# Fitting a nanobody to endoribonuclease YbeY

The nanobody covers a surface of bacterial YbeY built largely from helices and loops, where aromatic side chains lie among acidic and other polar groups. Every structure and binding outcome described here is computed rather than measured.

Target sequence: MISLSINYKVKMPLIFGGFLKKISKVTSTKLKVKKEMDVSLVFVGEMRMKKLNAIYRGQDEVTDVLSFGEVNEIVICFKQAKRQATSSDTSIKQEVGFLFSHGLLHLLGYTHNTGSKYKKMIGLQEDILKKSLKS

Starting nanobody: QVQLQESGGGLVQAGGSLRLSCAASGYTVSKYDNGWYRQAPGKEREFVAAIFTSGRAVYADSVKGRFTISRDNAKNTVYLQMNSLKPEDTAVYYCAARRSPASYVLYWGQGTQVTVSS

Modelled complex:
């Protein structure tokens, strides 16, 4: 079972909380997560994301999502997610959900270091999002 | 505004080689994950190869060992070298860009036809 705590370090619509918790439930069911997992999701601005990305990935630039397995934490840059939603012709809800599901899969041990693993992760993200968007 | 323009497709005999190019404008290829997808008639678009910002590449099992994705940052261009082509490789090939492995495809090219005759 995945228990989700959400921390907002930027102003953003609060309507995502229920959706993100549903993504956690769908993910837990689909992947048969046996143990209790406390996951922290933090929404940050560009400056904080750039700093985190520089410290932990050695890249001095904004990215969209970072995952920290040691503390079960996922960090999303909301402004970056907004830009990506516009560019990909998706809603911000879909984009944030897609990024969050990717972070959850990393915490569960999924990787994309081969083509088959990459295709698998993308497919799982799509399936989880599709199921989570249904009411 | 972003544009991706593929070139280098065409007709080639089985066993032959082609090199596809994807000239990008409006973004820096080295800061994005770039990839190639293909769609054969009557099939869904499928993943072929990706090159991540780190420079690491991943390949679909069906093309591993035969295809090589690369990029030229000075020309802002992504390449797909296709060797040992098979009739099964016949498809429209699309280049694509993602902000990260986590995101949707943000930008698609228009596609270039590759036809491999036996």
């Amino acid at each position: 079972m995945i228990s989700l705590s959400i921390n907002y370090k930027v102003k953003m619509p609060l309507i995502f909380g229920g959706f993100l918790k549903k993504i956690s439930k769908v993910t837990s069911t689909k992947l048969k997560v046996k143990k209790e997992m406390d996951v922290s999701l933090v929404f940050v601005g560009e400056m904080r994301m750039k700093k985190l990305n520089a410290i932990y990935r050695g890249q001095d630039e904004v990215t969209d999502v970072l995952s920290f397995g040691e503390v079960n934490e996922i960090v999303i840059c909301f402004k970056q997610a907004k830009r990506q939603a516009t560019s990909s012709d998706t809603s911000i809800k879909q984009e944030v959900g897609f990024l969050f599901s990717h972070g959850l899969l990393h915490l569960l041990g999924y990787t994309h270091n081969t083509g088959s693993k990459y295709k698998k992760m993308i497919g799982l993200q799509e399936d989880i999002l599709k199921k989570s968007l249904k009411s | 505004q972003v544009q991706l323009q593929e070139s280098g497709g065409g007709l080639v005999q089985a066993g032959g080689s082609l090199r596809l190019s994807c000239a990008a404008s409006g973004y820096t290829v080295s800061k994005y994950d770039n990839g190639w997808y293909r769609q054969a008639p009557g099939k869904e678009r499928e993943f072929v190869a990706a090159i991540f910002t780190s420079g690491r590449a991943v390949y679909a099992d069906s093309v591993k060992g035969r295809f090589t994705i690369s990029r030229d940052n000075a020309k802002n261009t992504v390449y797909l070298q296709m060797n040992s082509l098979k009739p099964e490789d016949t498809a429209v090939y699309y280049c694509a860009a993602r902000r990260s492995p986590a995101s949707y495809v943000l930008y698609w090219g228009q596609g270039t036809q590759v036809t491999v005759s036996s």

Numbering runs sequentially along each chain and follows no antibody scheme. Swaps are always in the binder, whose recognition loops are CDR1, CDR2 and CDR3. Each variant is compared with the template, the best design so far, and its swaps carry forward only if it replaces that template.

## 1. F52->V, R99->S and Y107->R

In CDR2, F52 rests against target Y118. In CDR3, R99 hydrogen-bonds to the target's V62 backbone and touches Q84, while Y107 meets target S87. With these swaps, binding is expected to fall far below the template's.

V52 only grazes target Y118 and S99 loses the backbone bond. These losses may outweigh R107's new salt bridge to target D89.

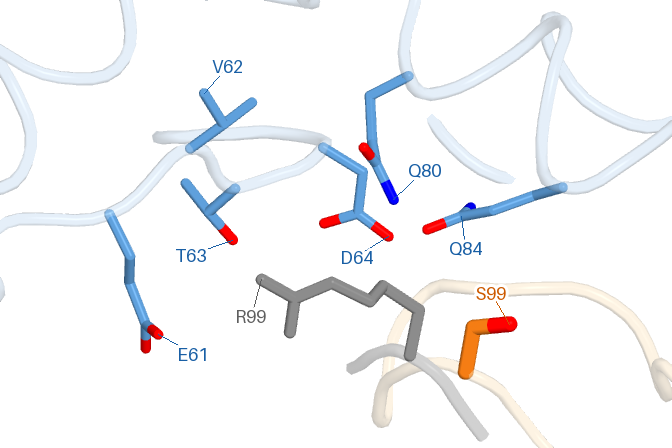
R99->S near target V62 and Q84, with the old side chain gray, the new one orange and target residues blue. The close-ups each come from a single predicted structure, whose polar contacts are dashed; the text counts only contacts that most of the models share.

## 2. F52->K, R99->Y and P101->L

Binder F52 contacts target Y118, R99 reaches target V62 and Q84, and P101 of CDR3 lies against target H112. Carrying these swaps, the binder is predicted to bind far worse than the template.

No reliable complex emerges, so contacts cannot show which swap is responsible.

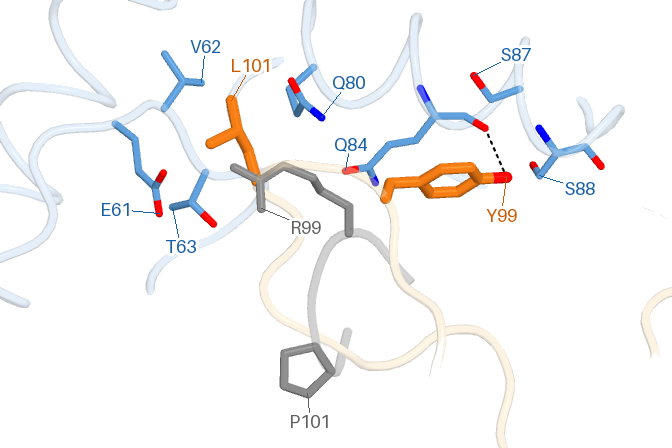
R99->Y and P101->L with target V62, Q80 and Q84.

## 3. S100->V and L106->I

Within CDR3, S100 hydrogen-bonds to target D64, and L106 lies along target Q84, S87 and S88. Think of this pair as a large downgrade to predicted binding.

The binder's placement becomes uncertain. Valine lacks the hydroxyl that serves target D64, a plausible cost, although isoleucine's different branching could also matter.

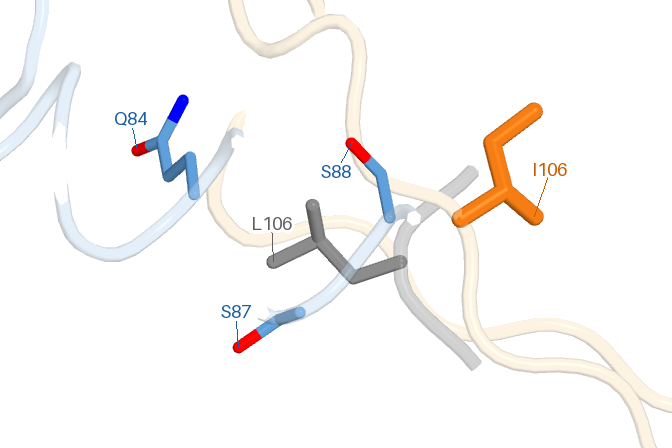
L106->I laid onto the earlier design's pose, beside target Q84, S87 and S88.

## 4. R99->G and Y107->N

Binder R99 spans target V62 and Q84, and binder Y107 leans on target S87. Together the swaps appear strongly detrimental to modelled binding.

There is no dependable pose to inspect. Both swaps remove side-chain surface, and glycine may also loosen CDR3.

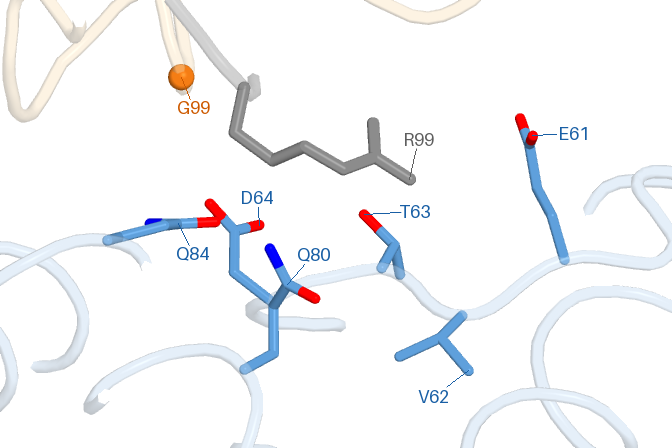
R99->G laid onto the earlier design's pose, near target V62 and Q84.

## 5. R99->F

This swap removes the arginine that donates a hydrogen bond to the target's V62 backbone. With it in place, binding is expected to stay about level with the template, which is retained.

F99 lies against target D64, Q80 and Q84, while hydrogen bonds rearrange elsewhere. Ring packing seems able to compensate for the lost bond, so a positive charge looks dispensable here.

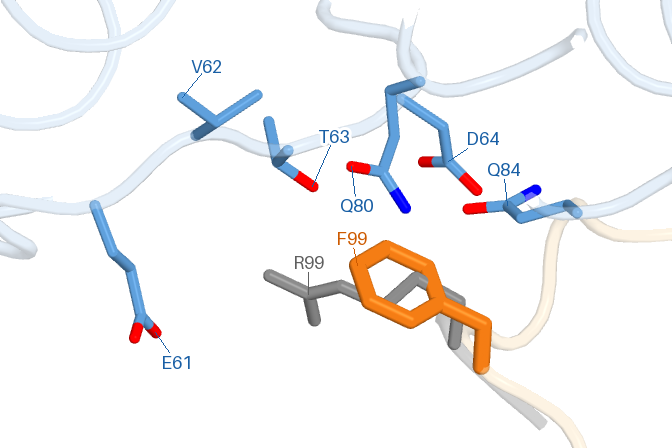
R99->F among target V62, D64, Q80 and Q84.

## 6. A102->Y

In CDR3, A102 sits against target H102, and its backbone hydrogen-bonds to target Q125. Carrying tyrosine here, the binder is predicted to bind much worse than the template.

The variant finds no well-defined position. A site that accommodates a methyl group probably lacks room for a phenol ring.

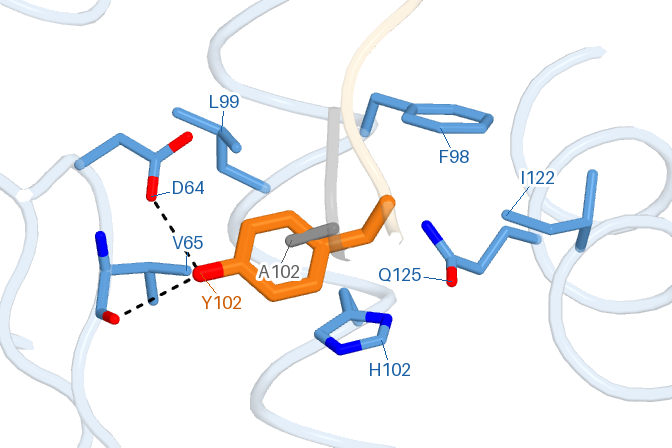
A102->Y with target F98, L99, H102 and Q125.

## 7. Y104->R

The ring of CDR3 residue Y104 contacts target T90, Q94, E95, F98 and L129. Think of Y104->R as an upgrade to predicted binding, and this variant as the new template.

R104 keeps contact with target F98 and forms a salt bridge with target E126. Arginine probably suits this patch because its aliphatic stem can pack while its charged tip complements the nearby glutamates.

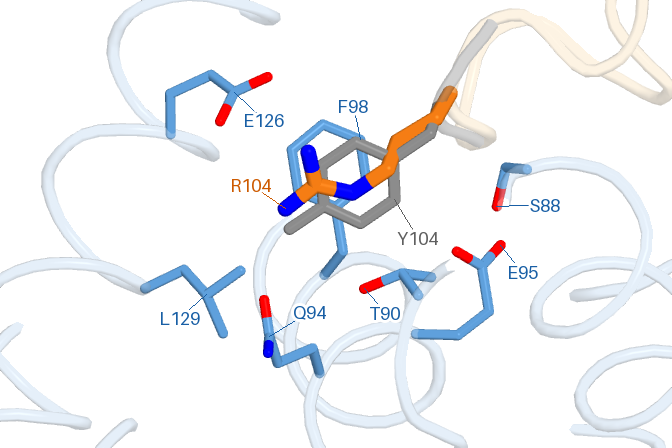
Y104->R with target E95, F98, E126 and L129.

## 8. D33->F, V58->I and R99->F

D33 in CDR1 has no steady partner, V58 in CDR2 touches target T114, G115 and Y118, and R99 still engages target V62 and Q84. The combination appears beneficial to modelled binding, and all three swaps enter the template.

F33 now meets target Y118, while binder F52 shifts to target H112. I58 adds target N113, and F99 covers target T63, D64, Q80 and Q84. Broader nonpolar packing probably helps, though no single swap can be credited; R99->F alone was neutral in the earlier template.

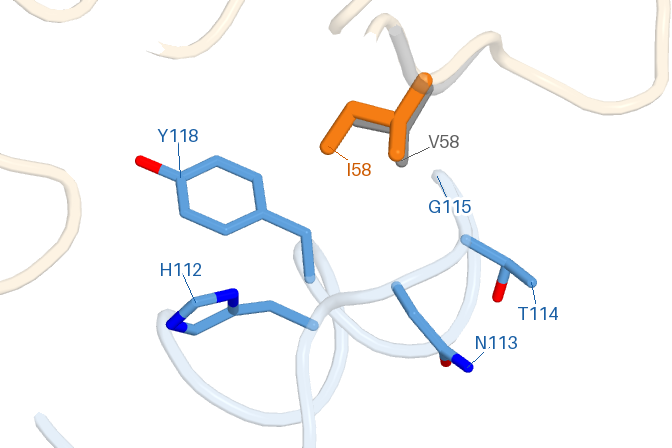
V58->I beside target N113, T114, G115 and Y118.

## 9. I58->V and A102->S

Binder I58 covers target N113, T114, G115 and Y118, and binder A102 abuts target H102. Once both are swapped, binding is expected to drop steeply relative to the template.

V58 loses target N113 and Y118. S102 gains a hydrogen bond to target D64, but its neighbours S103 and R104 lose theirs to the target. Thinner packing, a disturbed CDR3 or both may outweigh the new bond.

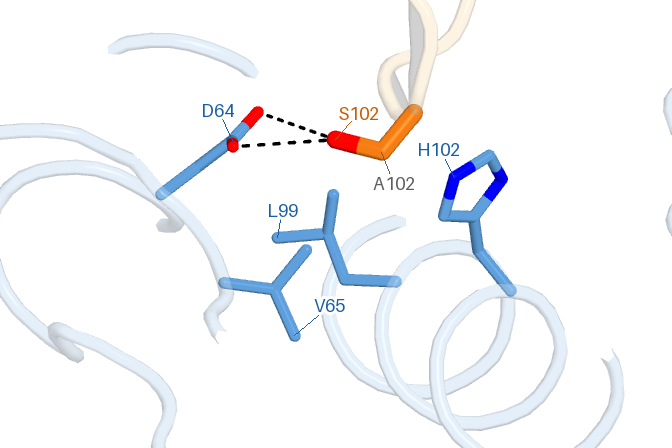
A102->S with target D64, V65, L99 and H102.

## 10. R56->H, S100->H and V105->S

R56 in CDR2 skims target H112 and N113. In CDR3, S100 bonds to target D64 and V105 touches target S88 and T90. Carrying all three swaps, the binder is predicted to bind far more weakly than the template.

No trustworthy arrangement results. Histidine may be too bulky for serine's place beside target D64, but its effect is not isolated.

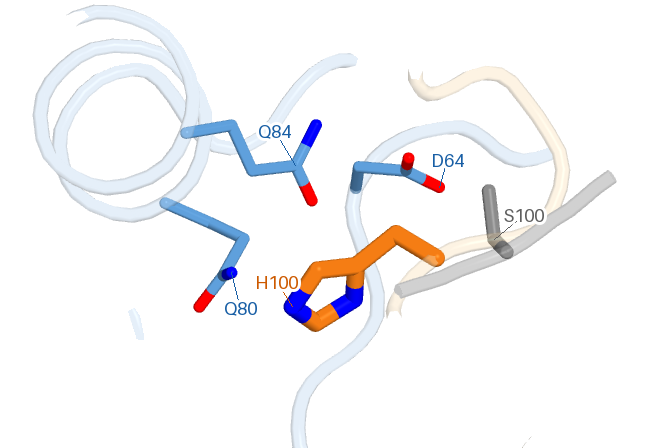
S100->H near target D64, Q80 and Q84.

## 11. Y59->L and P101->D

Y59 in CDR2 shares a backbone-to-backbone hydrogen bond with target G115, and P101 rests on target H112. Think of these swaps as a severe downgrade to computed binding.

The pose is unresolved. Aspartate gives up proline's rigidity and may be repelled by target D64, while losing the tyrosine could unsettle CDR2.

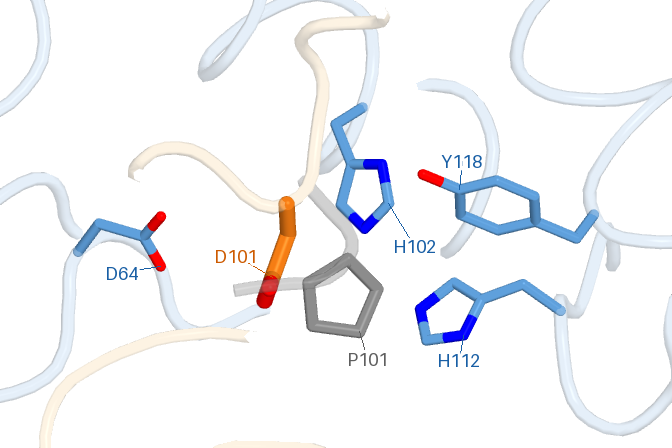
P101->D with target D64, H102, H112 and Y118.

## 12. S54->D and S103->G

S54 in CDR2 makes no lasting target contact, whereas S103 in CDR3 hydrogen-bonds to target Q84 and E95. The pair appears beneficial to predicted binding and joins the template.

D54 also lacks a steady partner, and G103 only brushes the surface. However, binder A102 regains a backbone bond to target Q125, and binder L106 settles against target Q84 and S87. Glycine may let the loop seat better, though a contribution from D54 cannot be excluded.

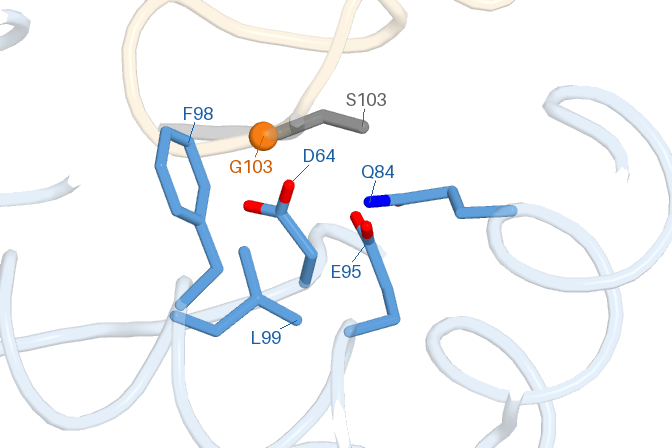
S103->G among target D64, Q84, E95, F98 and L99.

## 13. F33->V

The ring of binder F33 lies against target Y118. With valine in its place, binding is expected to decrease relative to the template.

V33 makes no steady contact, and binder F47 and F52 lose target G115 and H112, respectively. Phenylalanine probably supplies reach and also supports the neighbouring aromatic residues.

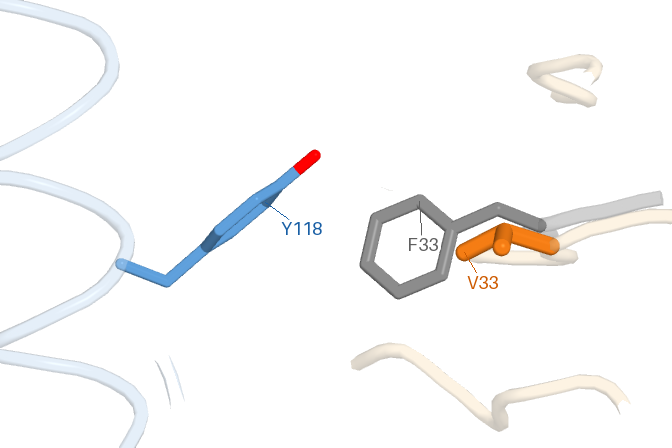
F33->V beside target Y118.

## 14. F33->I and F99->L

Binder F33 meets target Y118, while F99 spreads over target T63, D64, Q80 and Q84. Carrying both aliphatic replacements, the binder is predicted to bind far worse than the template.

I33 has no stable hold on the target, and L99 retains only target T63 and Q80. Hydrophobicity alone seems insufficient; the size and flat faces of the rings likely matter.

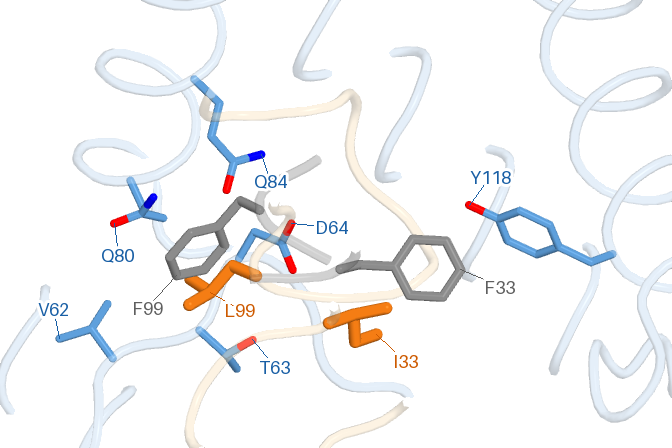
F99->L and F33->I with target T63, D64, Q80, Q84 and Y118.

## 15. R104->V

In the current template, R104 lies along target E95 and F98. Think of R104->V as a major downgrade to expected binding.

The modelled binder moves, leaving V104 in glancing contact with target K9 and V42, away from the original site. Since tyrosine and arginine both support the original pose, valine may simply be too short to anchor the loop.

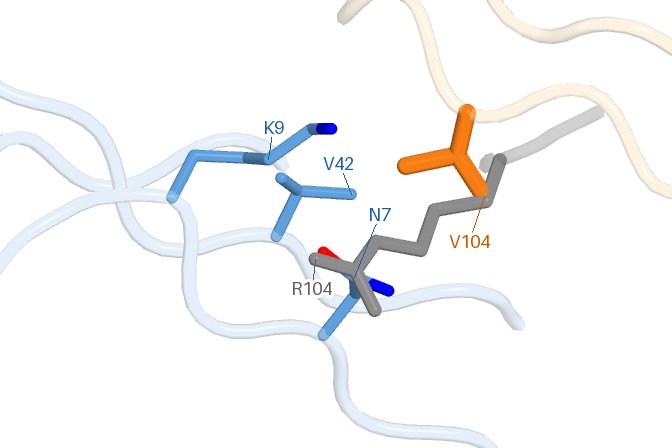
R104->V near target N7, K9 and V42, with the old binder laid onto the new pose.

## 16. P101->F

Binder P101 sets its compact ring against target H112. This swap appears highly detrimental to computed binding.

F101 touches both H112 and Y118 of the target, but binder F52 and F33 lose their contacts with those same residues. The larger ring seems to compete with existing partners, and proline's backbone restraint is lost too.

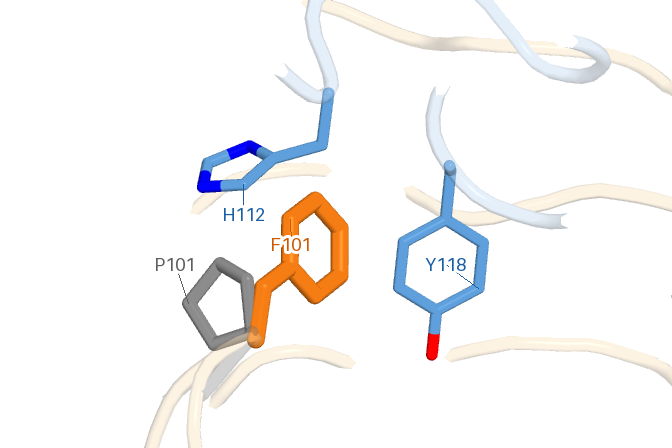
P101->F with target H112 and Y118.

## 17. L106->P

Binder L106 rests on the target helix bearing Q84 and S87. Once proline replaces it, binding is expected to weaken relative to the template.

P106 has no persistent target contact. Its side chain folds back onto the backbone, so it probably cannot reach the helix and may distort CDR3.

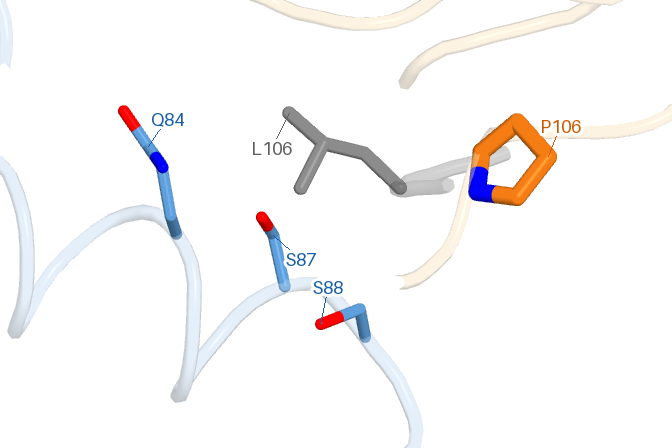
L106->P beside target Q84, S87 and S88.

## 18. F99->N and P101->V

Binder F99 covers target T63, D64, Q80 and Q84, and P101 contacts target H112. Carrying this pair, the binder is predicted to bind much less well than the template.

N99 keeps only target Q84, while V101 touches target H112 and Y118. Reduced packing at 99 and a less restrained loop are both plausible causes.

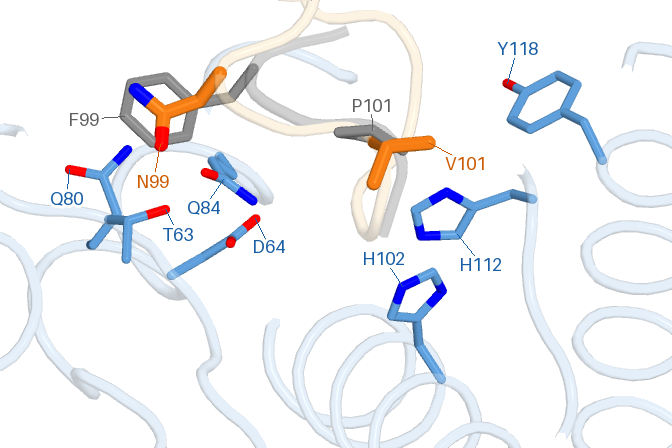
F99->N and P101->V with target T63, D64, Q84, H112 and Y118.

## What YbeY asks of a binder

The best design is variant 12, which carries D33->F, S54->D, V58->I, R99->F, S103->G and Y104->R. It is predicted to bind far better than the starting nanobody, and its interface is modelled with confidence.

Final nanobody: QVQLQESGGGLVQAGGSLRLSCAASGYTVSKYFNGWYRQAPGKEREFVAAIFTDGRAIYADSVKGRFTISRDNAKNTVYLQMNSLKPEDTAVYYCAARFSPAGRVLYWGQGTQVTVSS

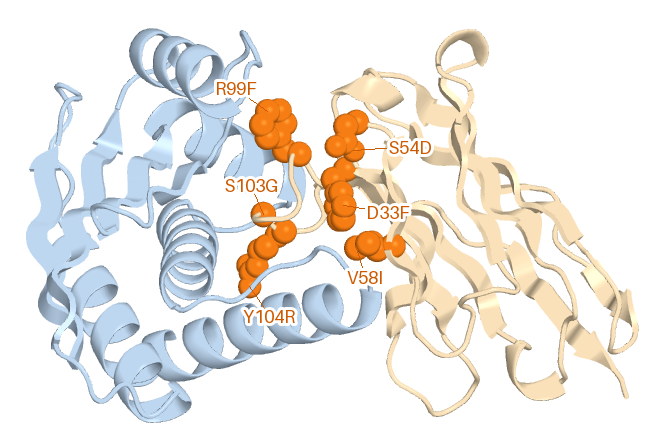
The whole final complex, with the target pale blue, the binder pale orange and side chains that differ from the start as orange spheres.

The predictions favor a nonpolar cluster of binder F33, F47, F52 and I58 around the target stretch from H112 to Y118, with an aromatic ring preferred at 33. In CDR3, they favor a large side chain at 99, phenylalanine or arginine, beside target Q84. Arginine at 104 suits target E95 and F98, and leucine at 106 reaches target Q84 and S87.

Between these anchors, the predictions favor compact residues: S100 bonded to target D64, P101 against target H112, A102 against target H102, and glycine at 103. The evidence for 58, 100 and 103 comes only from combined swaps. The changes to avoid are bulky rings at 101 or 102, short side chains at 33, 99 or 104, and proline at 106. A new contact is expected to be of little use when it displaces those of its neighbours.